Researcher: A histidine sits on a strand in the middle of this site, with the antibody's CDR-H3 resting against it. The target is a DUF2007 domain-containing protein from Bacillales.

Target sequence: METTLTAAFKKKTDLDLAAKALRKQGVLDLRIHNVIENKESSGTTTYSMDVFVEKSRWRQAEDTLIRHGGQL

Starting antibody Fv: VH: QVQLVESGGGVVQPGRSLRLSCAASGFTSTFSEQHWVRQAPGKGLEWVAIIEYFGDDKYYADSVKGRFTISRDNSKNTLHLQMNSLRAEDTAIYYCARNVIRRTSGGGATLEQVWGQGTTVTVSS VL: QSVLTQPPSVSEAPRQRVTISCSGSSSNNGRFYVNWYQQFPGKAPKLLIYYDSNRSSGVSDRFSGSKSGTSASLAISGLQSEDEAYYYCAAHYIGKPGSVFGGGTKLTVL

A model of the two together, with the target as the first chain:
Amino acid sequence: METTLTAAFKKKTDLDLAAKALRKQGVLDLRIHNVIENKESSGTTTYSMDVFVEKSRWRQAEDTLIRHGGQL
Amino acid sequence: QVQLVESGGGVVQPGRSLRLSCAASGFTSTFSEQHWVRQAPGKGLEWVAIIEYFGDDKYYADSVKGRFTISRDNSKNTLHLQMNSLRAEDTAIYYCARNVIRRTSGGGATLEQVWGQGTTVTVSS
Amino acid sequence: QSVLTQPPSVSEAPRQRVTISCSGSSSNNGRFYVNWYQQFPGKAPKLLIYYDSNRSSGVSDRFSGSKSGTSASLAISGLQSEDEAYYYCAAHYIGKPGSVFGGGTKLTVL
């Protein structure tokens, strides 16, 4: 049974490293999207990553996202 | 603010080639999952090709494998579809699309899709 | 290769509720999510529902999605004439980038 974790990243390099680490852990899938902010925000575009993972492994995936600068 | 615009459609004879382009504006990154989707006149939607975020993996519908090639030009923020050996059944409007996340002021996030308005390919003798 | 089956058409009176079904195989070990799209003639499709049941930005809460096993549904309550359009489901398989569309359903508001 799967669950989804979602994290935001400001730096592409952090996101890319997180994605590589998560793939090595054997997560089921990764989906990465550009983030659009409204004009009242900082104007910084960030990335969002959806991680599809078996429920038994969600904590390991969460720790990896945080370690690489992901904001849950 | 974000926009996708397709170009390169036209009328061609069977067996010829066309190259479609999808120009993106308002995005800060060229690295995203991007799609080509087509719709034949009076028919439903058919996905044609996908290039993944990293660009290493490309996927095609069976109906176009070996004839169509998806590619991305990061320096120009454009997506391409090279269409070779065109057939009458390739006649369609071709759309490019990509996903984005819109943040709300409350911290929530929703997925949206950005689509172009399409470019028409007609293959007839 | 999976096939998604939708009814070719559905119709219902204004202010009523309609559902549109989407049925497919579970060839990816039953691991896929469903998106729903609205398309008016001459326009690009618009994403309504993603990941089975989430509404995209700006989509009325009259639209809702659900999935059970390999079957998915789009429900539209409080039907309005502006809802008259084509509706497509699409399956996106977890673990690969492939997608498949259903054949589409024409909604007529009587």
């Amino acid at each position: 049974m799967e669950t989804t974790l979602t994290a935001a990243f400001k730096k592409k390099t952090d996101l890319d490293l997180a994605a590589k680490a998560l793939r090595k852990q054997g997560v089921l899938d990764l989906r990465i999207h550009n983030v659009i902010e409204n004009k009242e925000s900082s104007g910084t575009t960030t990335y969002s990553m959806d991680v599809f993972v078996e429920k038994s492994r969600w904590r390991q995936a969460e720790d990896t996202l945080i370690r690489h600068g992901g904001q849950l | 603010q974000v926009q996708l615009v397709e170009s390169g459609g036209g009328v061609v004879q069977p067996g010829r080639s066309l190259r479609l382009s999808c120009a993106a504006s308002g995005f800060t990154s060229t690295f995203s999952e991007q799609h080509w989707v087509r719709q034949a006149p009076g028919k439903g939607l058919e996905w044609v090709a996908i290039i993944e975020y990293f660009g290493d993996d490309k996927y095609y519908a069976d109906s176009v494998k070996g004839r169509f090639t998806i590619s991305r030009d990061n320096s120009k923020n454009t997506l391409h579809l090279q269409m070779n050996s065109l057939r009458a059944e390739d006649t369609a409007i071709y759309y490019c699309a990509r996903n984005v996340i819109r943040r709300t002021s409350g911290g929530g996030a929703t997925l949206e899709q950005v689509w172009g308005q399409g470019t028409t390919v007609t293959v007839s003798s | 290769q999976s096939v998604l089956t939708q009814p070719p058409s559905v119709s219902e009176a204004p202010r009523q509720r309609v559902t549109i079904s989407c049925s497919g195989s579970s060839s990816n070990n039953g691991r896929f999510y469903v998106n729903w799209y609205q398309q008016f003639p001459g326009k690009a499709p618009k994403l309504l529902i993603y990941y089975d049941s989430n509404r995209s930005s700006g989509v009325s809460d009259r639209f809702s999605g659900s999935k059970s096993g390999t079957s998915a549904s789009l429900a539209i309550s409080g039907l309005q004439s502006e809802d008259e359009a084509y509706y497509y489901c699409a399956a996106h398989y977890i673990g690969k980038p492939g997608s498949v569309f259903g054949g589409g359903t024409k909604l007529t508001v009587l």

How do the two meet?

Modeller: Heavy-chain CDR-H3 touches that histidine, H33, and pairs backbone to backbone with target N34 and I36. CDR-H2 lies against a helix, while the light chain covers target L28 and F52. Numbering is sequential along each chain. Every structure and outcome here is computed rather than measured.

Researcher: If we swap in heavy-chain E33→D and L111→K, does the binder hold on any differently?

Modeller: Yes, it is predicted to hold better, and this becomes the working design. Heavy-chain D33 keeps the salt bridge to target R31 and adds packing and backbone hydrogen bonds at target I32, perhaps because a shorter acid lets the strand approach. Heavy-chain K111 only grazes target H33, where leucine packed, and D50. Neither replacement can take sole credit.

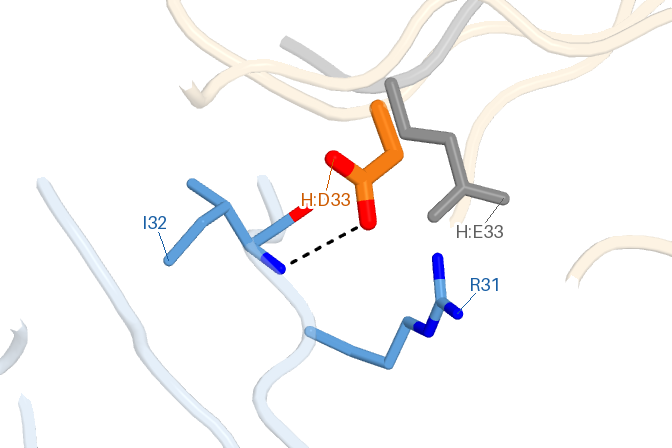
Heavy-chain E33→D beside target R31 and I32, with the old side chain gray, the new one orange and target residues blue. Dashes in these pictures mark polar contacts in a single prediction; the description keeps to bonds found in a majority of the models.

Researcher: Which way does binding move with heavy-chain Y53→R and N99→S?

Modeller: Sharply downward in the prediction, so both are dropped. Heavy-chain Y53 hydrogen-bonds to target K12 and D16 and packs against L15 and I32, while heavy-chain N99 rests on target H33 and pairs with the N34 backbone. The variant has no reliable placement, though arginine plausibly suits neither the greasy patch nor the nearby lysine.

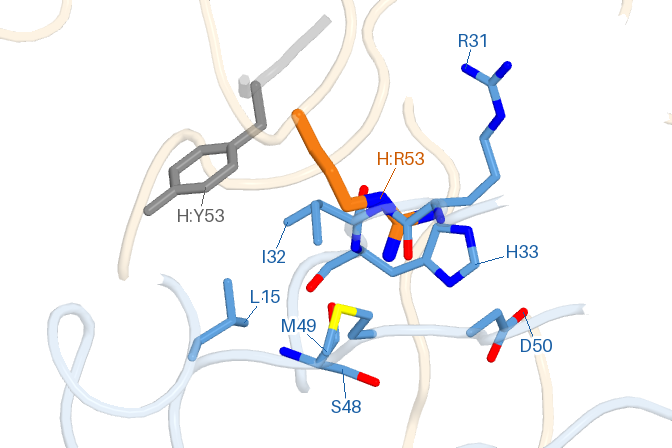
Heavy-chain Y53→R, laid onto the earlier design's pose, with target L15, R31, I32 and H33.

Researcher: Are heavy-chain F27→H and F54→W likely to hurt the interaction?

Modeller: Yes, the predicted damage is large, and neither stays. Heavy-chain F27 lies against target N34, and heavy-chain F54 nestles among target L15, A19, R23, L30 and I32. Tryptophan may be too large there, but with no trustworthy pose, either replacement could be responsible.

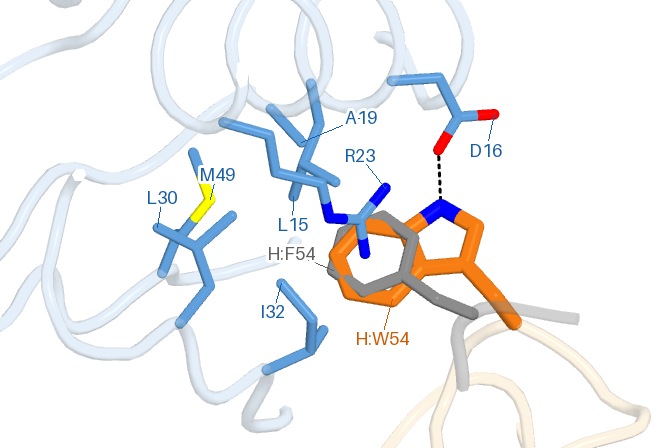
Heavy-chain F54→W with target L15, A19, R23, L30 and I32.

Researcher: Suppose heavy-chain F27→Y and R98→K are introduced. What happens?

Modeller: Binding is expected to weaken greatly, so the working design stands. Heavy-chain K98 keeps arginine's hydrogen bond to target N34, but heavy-chain Y27 leaves N34 and merely brushes I36. Heavy-chain D33 and N99 lose bonds to the target backbone, suggesting that these modest changes disturb the strand pairing.

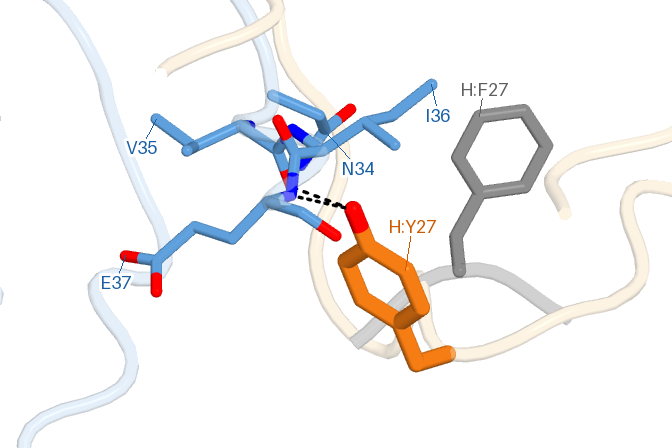
Heavy-chain F27→Y near target N34 and I36.

Researcher: Does heavy-chain R103→L strengthen the hold?

Modeller: Yes, predicted binding strengthens, and L103 joins the working design. Leucine gives up arginine's contacts with target A8 and Q71, but keeps the packing on V35 and extends the backbone pairing from I36 to N38. Heavy-chain R102 also gains a hydrogen bond to target N38. A compact hydrophobic side chain seems to let the loop follow the strand further.

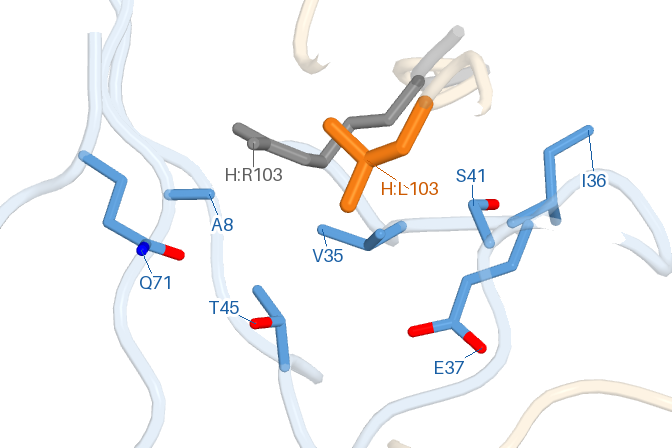
Heavy-chain R103→L with target A8, V35, I36 and Q71.

Researcher: If we swap in light-chain I94→Y and G95→H, does the hold change?

Modeller: Yes, it is modelled as far weaker, and both are discarded. Light-chain I94 packs against target E2, L28 and F52, and light-chain G95 hydrogen-bonds through its backbone to target D29. The variant finds no dependable pose; the added rings may crowd this close approach.

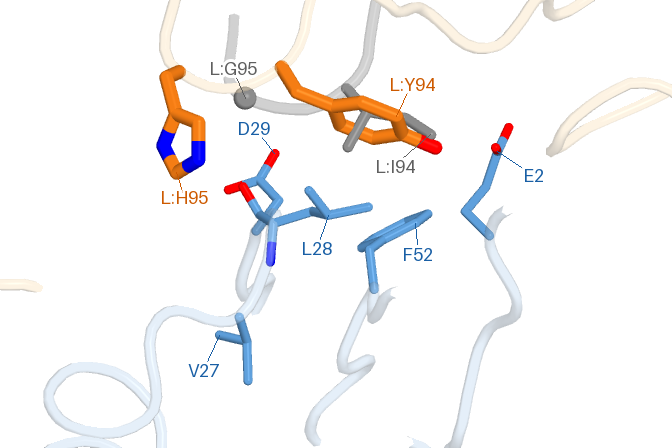
Light-chain I94→Y and G95→H with target E2, L28, D29 and F52.

Researcher: What is the direction for heavy-chain T30→Q with light-chain R31→K?

Modeller: Downward, by prediction, so neither is kept. Heavy-chain T30 only skims target N34, and glutamine makes no lasting contact. Light-chain R31 packs on target E2 and L28 and forms a salt bridge with E54, whereas lysine only bridges to E2. Arginine's broad tip may offer packing that charge alone cannot.

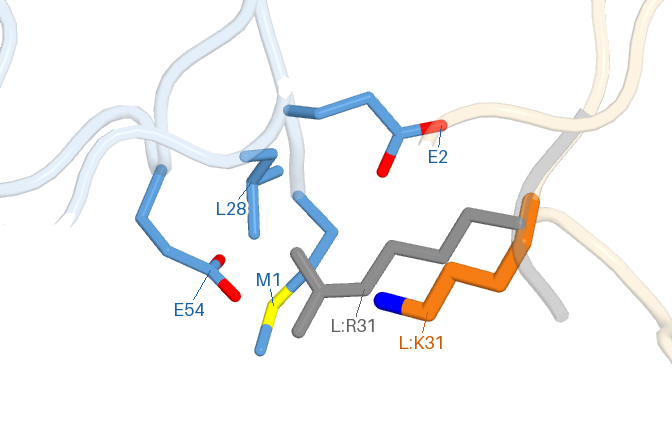
Light-chain R31→K with target E2, L28 and E54.

Researcher: Would heavy-chain S29→H and S32→G hurt?

Modeller: Yes, they likely hurt binding and are left out. Heavy-chain position 29 trades a backbone hydrogen bond to target N34 for contacts with T45. Glycine at heavy-chain 32 loses serine's packing on target H33 and its bond to N34, and heavy-chain R98 lets go of N34 too. I infer that the polar network around this asparagine is worth more than the new contacts.

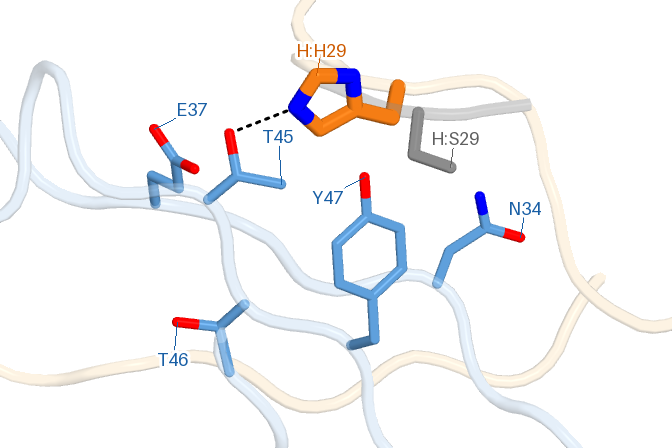
Heavy-chain S29→H with target N34, T45 and Y47.

Researcher: Suppose we introduce heavy-chain V100→E and light-chain G95→I.

Modeller: Binding would probably weaken a great deal, so we keep the working design. Heavy-chain V100 packs on target N34 and I36, where a charge could be costly to bury. Branched isoleucine might distort the light-chain backbone that bonds to target D29. Both ideas are tentative, since no convincing complex emerges.

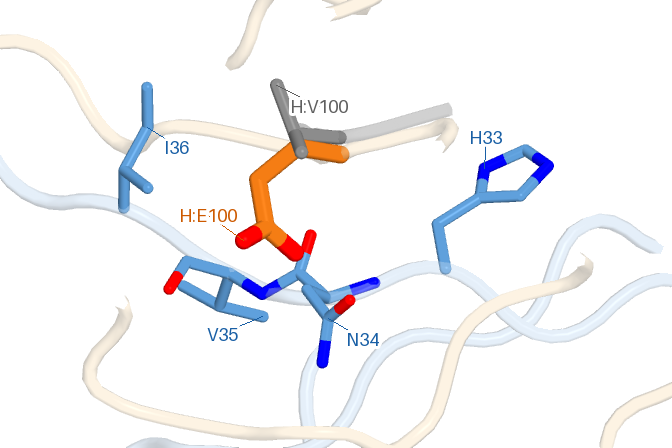
Heavy-chain V100→E, laid onto the earlier design's pose, with target N34 and I36.

Researcher: Do heavy-chain F27→N and light-chain G95→T strengthen binding?

Modeller: No, predicted binding is much weaker, and both are set aside. Asparagine removes the ring lying against target N34, and threonine adds a branch beside target D29. The pose is too uncertain to show which matters.

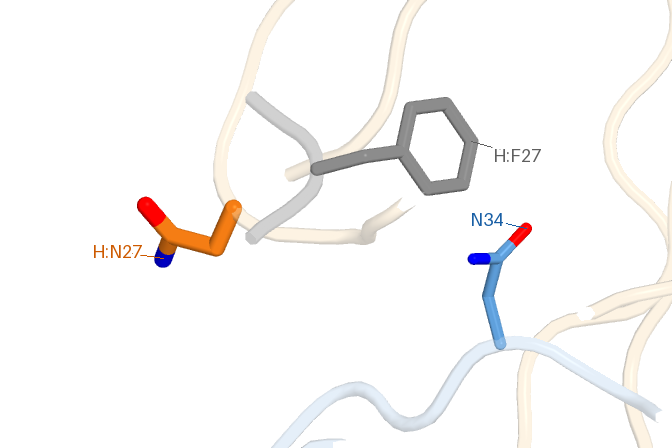
Heavy-chain F27→N, laid onto the earlier design's pose, beside target N34.

Researcher: With heavy-chain I101→H and R102→W swapped in, is the hold any different?

Modeller: Yes, it loses much of its predicted hold, so neither carries forward. Heavy-chain I101 packs on target H33 and S48 and pairs with the backbone of N34 and I36; heavy-chain R102 contacts target I36 and N38. Bulky rings might upset that pairing, although the variant cannot be placed with confidence.

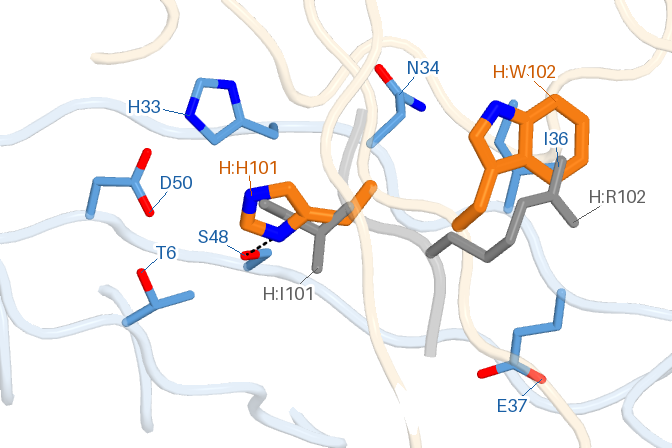
Heavy-chain I101→H and R102→W with target H33, N34, I36 and S48.

Researcher: Which direction do heavy-chain Y53→F and R102→V take binding?

Modeller: Steeply downward in the model, leaving the working design unchanged. Phenylalanine still packs on target K12 and I32 but, lacking the hydroxyl, loses the hydrogen bonds to K12 and D16. Valine touches target K39 instead of I36 and N38, and heavy-chain S32 and D33 lose bonds to the strand. The missing polar contacts probably matter, though this trial cannot apportion the loss.

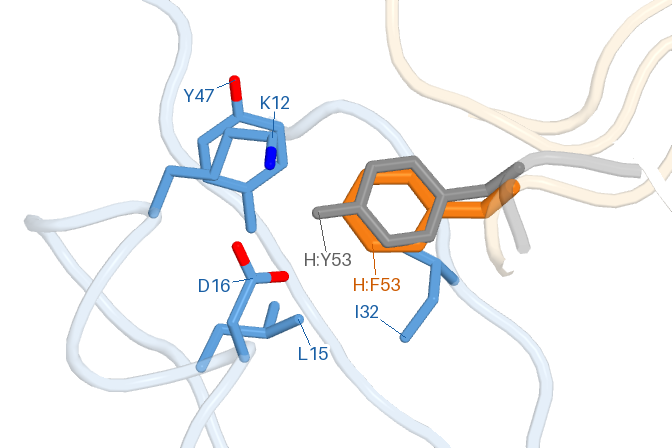
Heavy-chain Y53→F with target K12, L15, D16 and I32.

Researcher: Are heavy-chain F31→D and light-chain H92→F likely to hurt?

Modeller: No, they should help binding, and both enter the working design. Where phenylalanine only leaned on target K12, heavy-chain D31 forms a salt bridge with it and hydrogen-bonds to target Y47. Light-chain F92 packs against target R31 and F52, where histidine had no stable contact. Together these gains seem to outweigh the loss of the salt bridges from heavy-chain D33 and E52 to target R31.

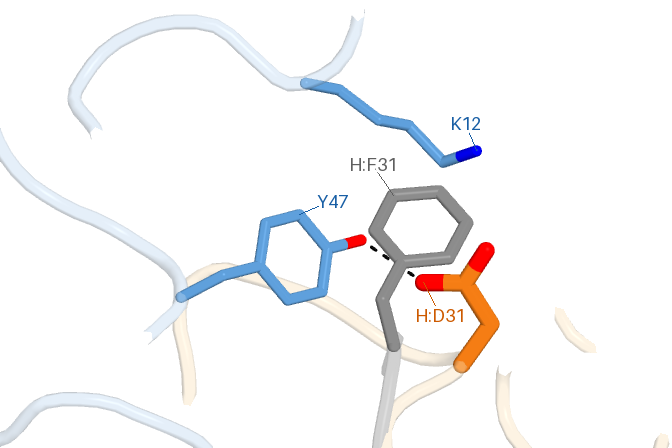
Heavy-chain F31→D with target K12 and Y47.

Researcher: Suppose light-chain F92→N and G95→D are introduced. How does binding fare?

Modeller: It is expected to weaken severely, so both are rejected. The packing on target R31 and F52 disappears, as does the backbone bond to target D29, and light-chain Y93 loses its bond to target R31. Aspartate may be repelled by D29, but every replacement tried for this glycine accompanies a large loss, so having any side chain may be the problem.

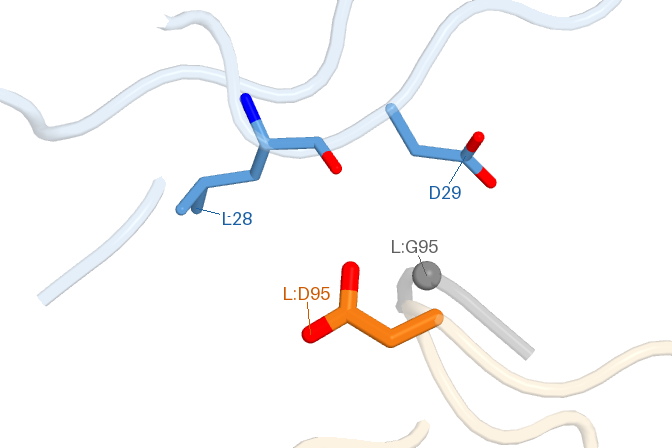
Light-chain G95→D with target L28 and D29.

Researcher: Does heavy-chain F54→Y strengthen the hold?

Modeller: No, predicted binding weakens, and phenylalanine stays. Tyrosine gains a hydrogen bond to target D16 and keeps A19, R23 and I32, but loses L30; heavy-chain D33 also stops packing on target I32. The hydroxyl may shift the ring off its hydrophobic seat. Together with the tryptophan trial, this suggests little room for anything larger.

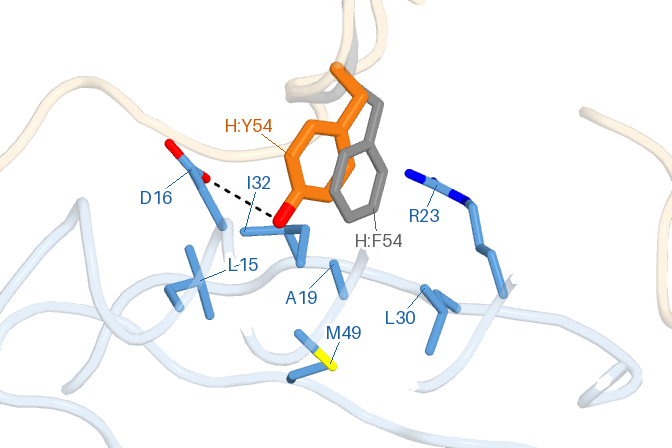
Heavy-chain F54→Y with target D16, A19, R23, L30 and I32.

Researcher: Which design is best overall?

Modeller: The one carrying heavy-chain F31→D, E33→D, R103→L and L111→K, plus light-chain H92→F. It is predicted to bind far better than the start, with moderate confidence in the interface. In this model, heavy-chain K111 forms a salt bridge with target D50 and a hydrogen bond to T6.

Its sequence is: VH: QVQLVESGGGVVQPGRSLRLSCAASGFTSTDSDQHWVRQAPGKGLEWVAIIEYFGDDKYYADSVKGRFTISRDNSKNTLHLQMNSLRAEDTAIYYCARNVIRLTSGGGATKEQVWGQGTTVTVSS VL: QSVLTQPPSVSEAPRQRVTISCSGSSSNNGRFYVNWYQQFPGKAPKLLIYYDSNRSSGVSDRFSGSKSGTSASLAISGLQSEDEAYYYCAAFYIGKPGSVFGGGTKLTVL

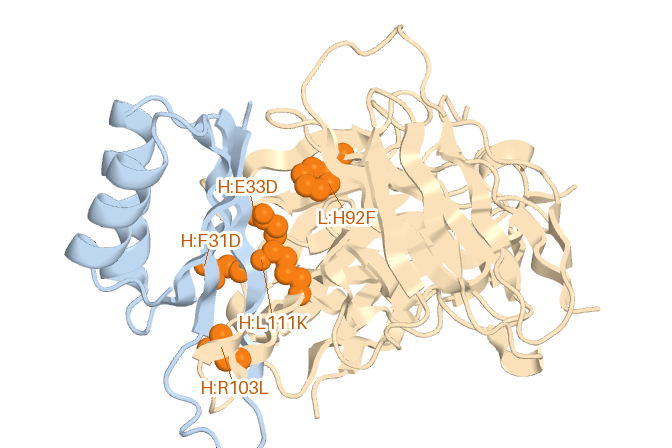
The whole final complex, with the target pale blue, the binder pale orange and side chains that differ from the start as orange spheres.

Researcher: What does this target want from a binder?

Modeller: The predictions favor backbone pairing along target I32 to N38, made by heavy-chain D33, N99, I101 and L103, with compact hydrophobic side chains at heavy-chain 100, 101 and 103. Target N34 is best surrounded by heavy-chain F27 and the hydrogen bonds of S29, S32 and R98. Around target K12 and D16, they favor an acid at heavy-chain 31 and tyrosine at 53, with plain phenylalanine at 54 against target A19, L30 and I32.

On the light chain, they favor hydrophobic F92 and I94 over target F52, arginine at 31 for target E54, and glycine at 95 beside target D29. They argue against enlarging heavy-chain F54 or light-chain G95, replacing heavy-chain F27, or putting charge or rings into the middle of the paired CDR-H3 stretch. Only heavy-chain R103→L and F54→Y are tested alone, so the other preferences are less certain.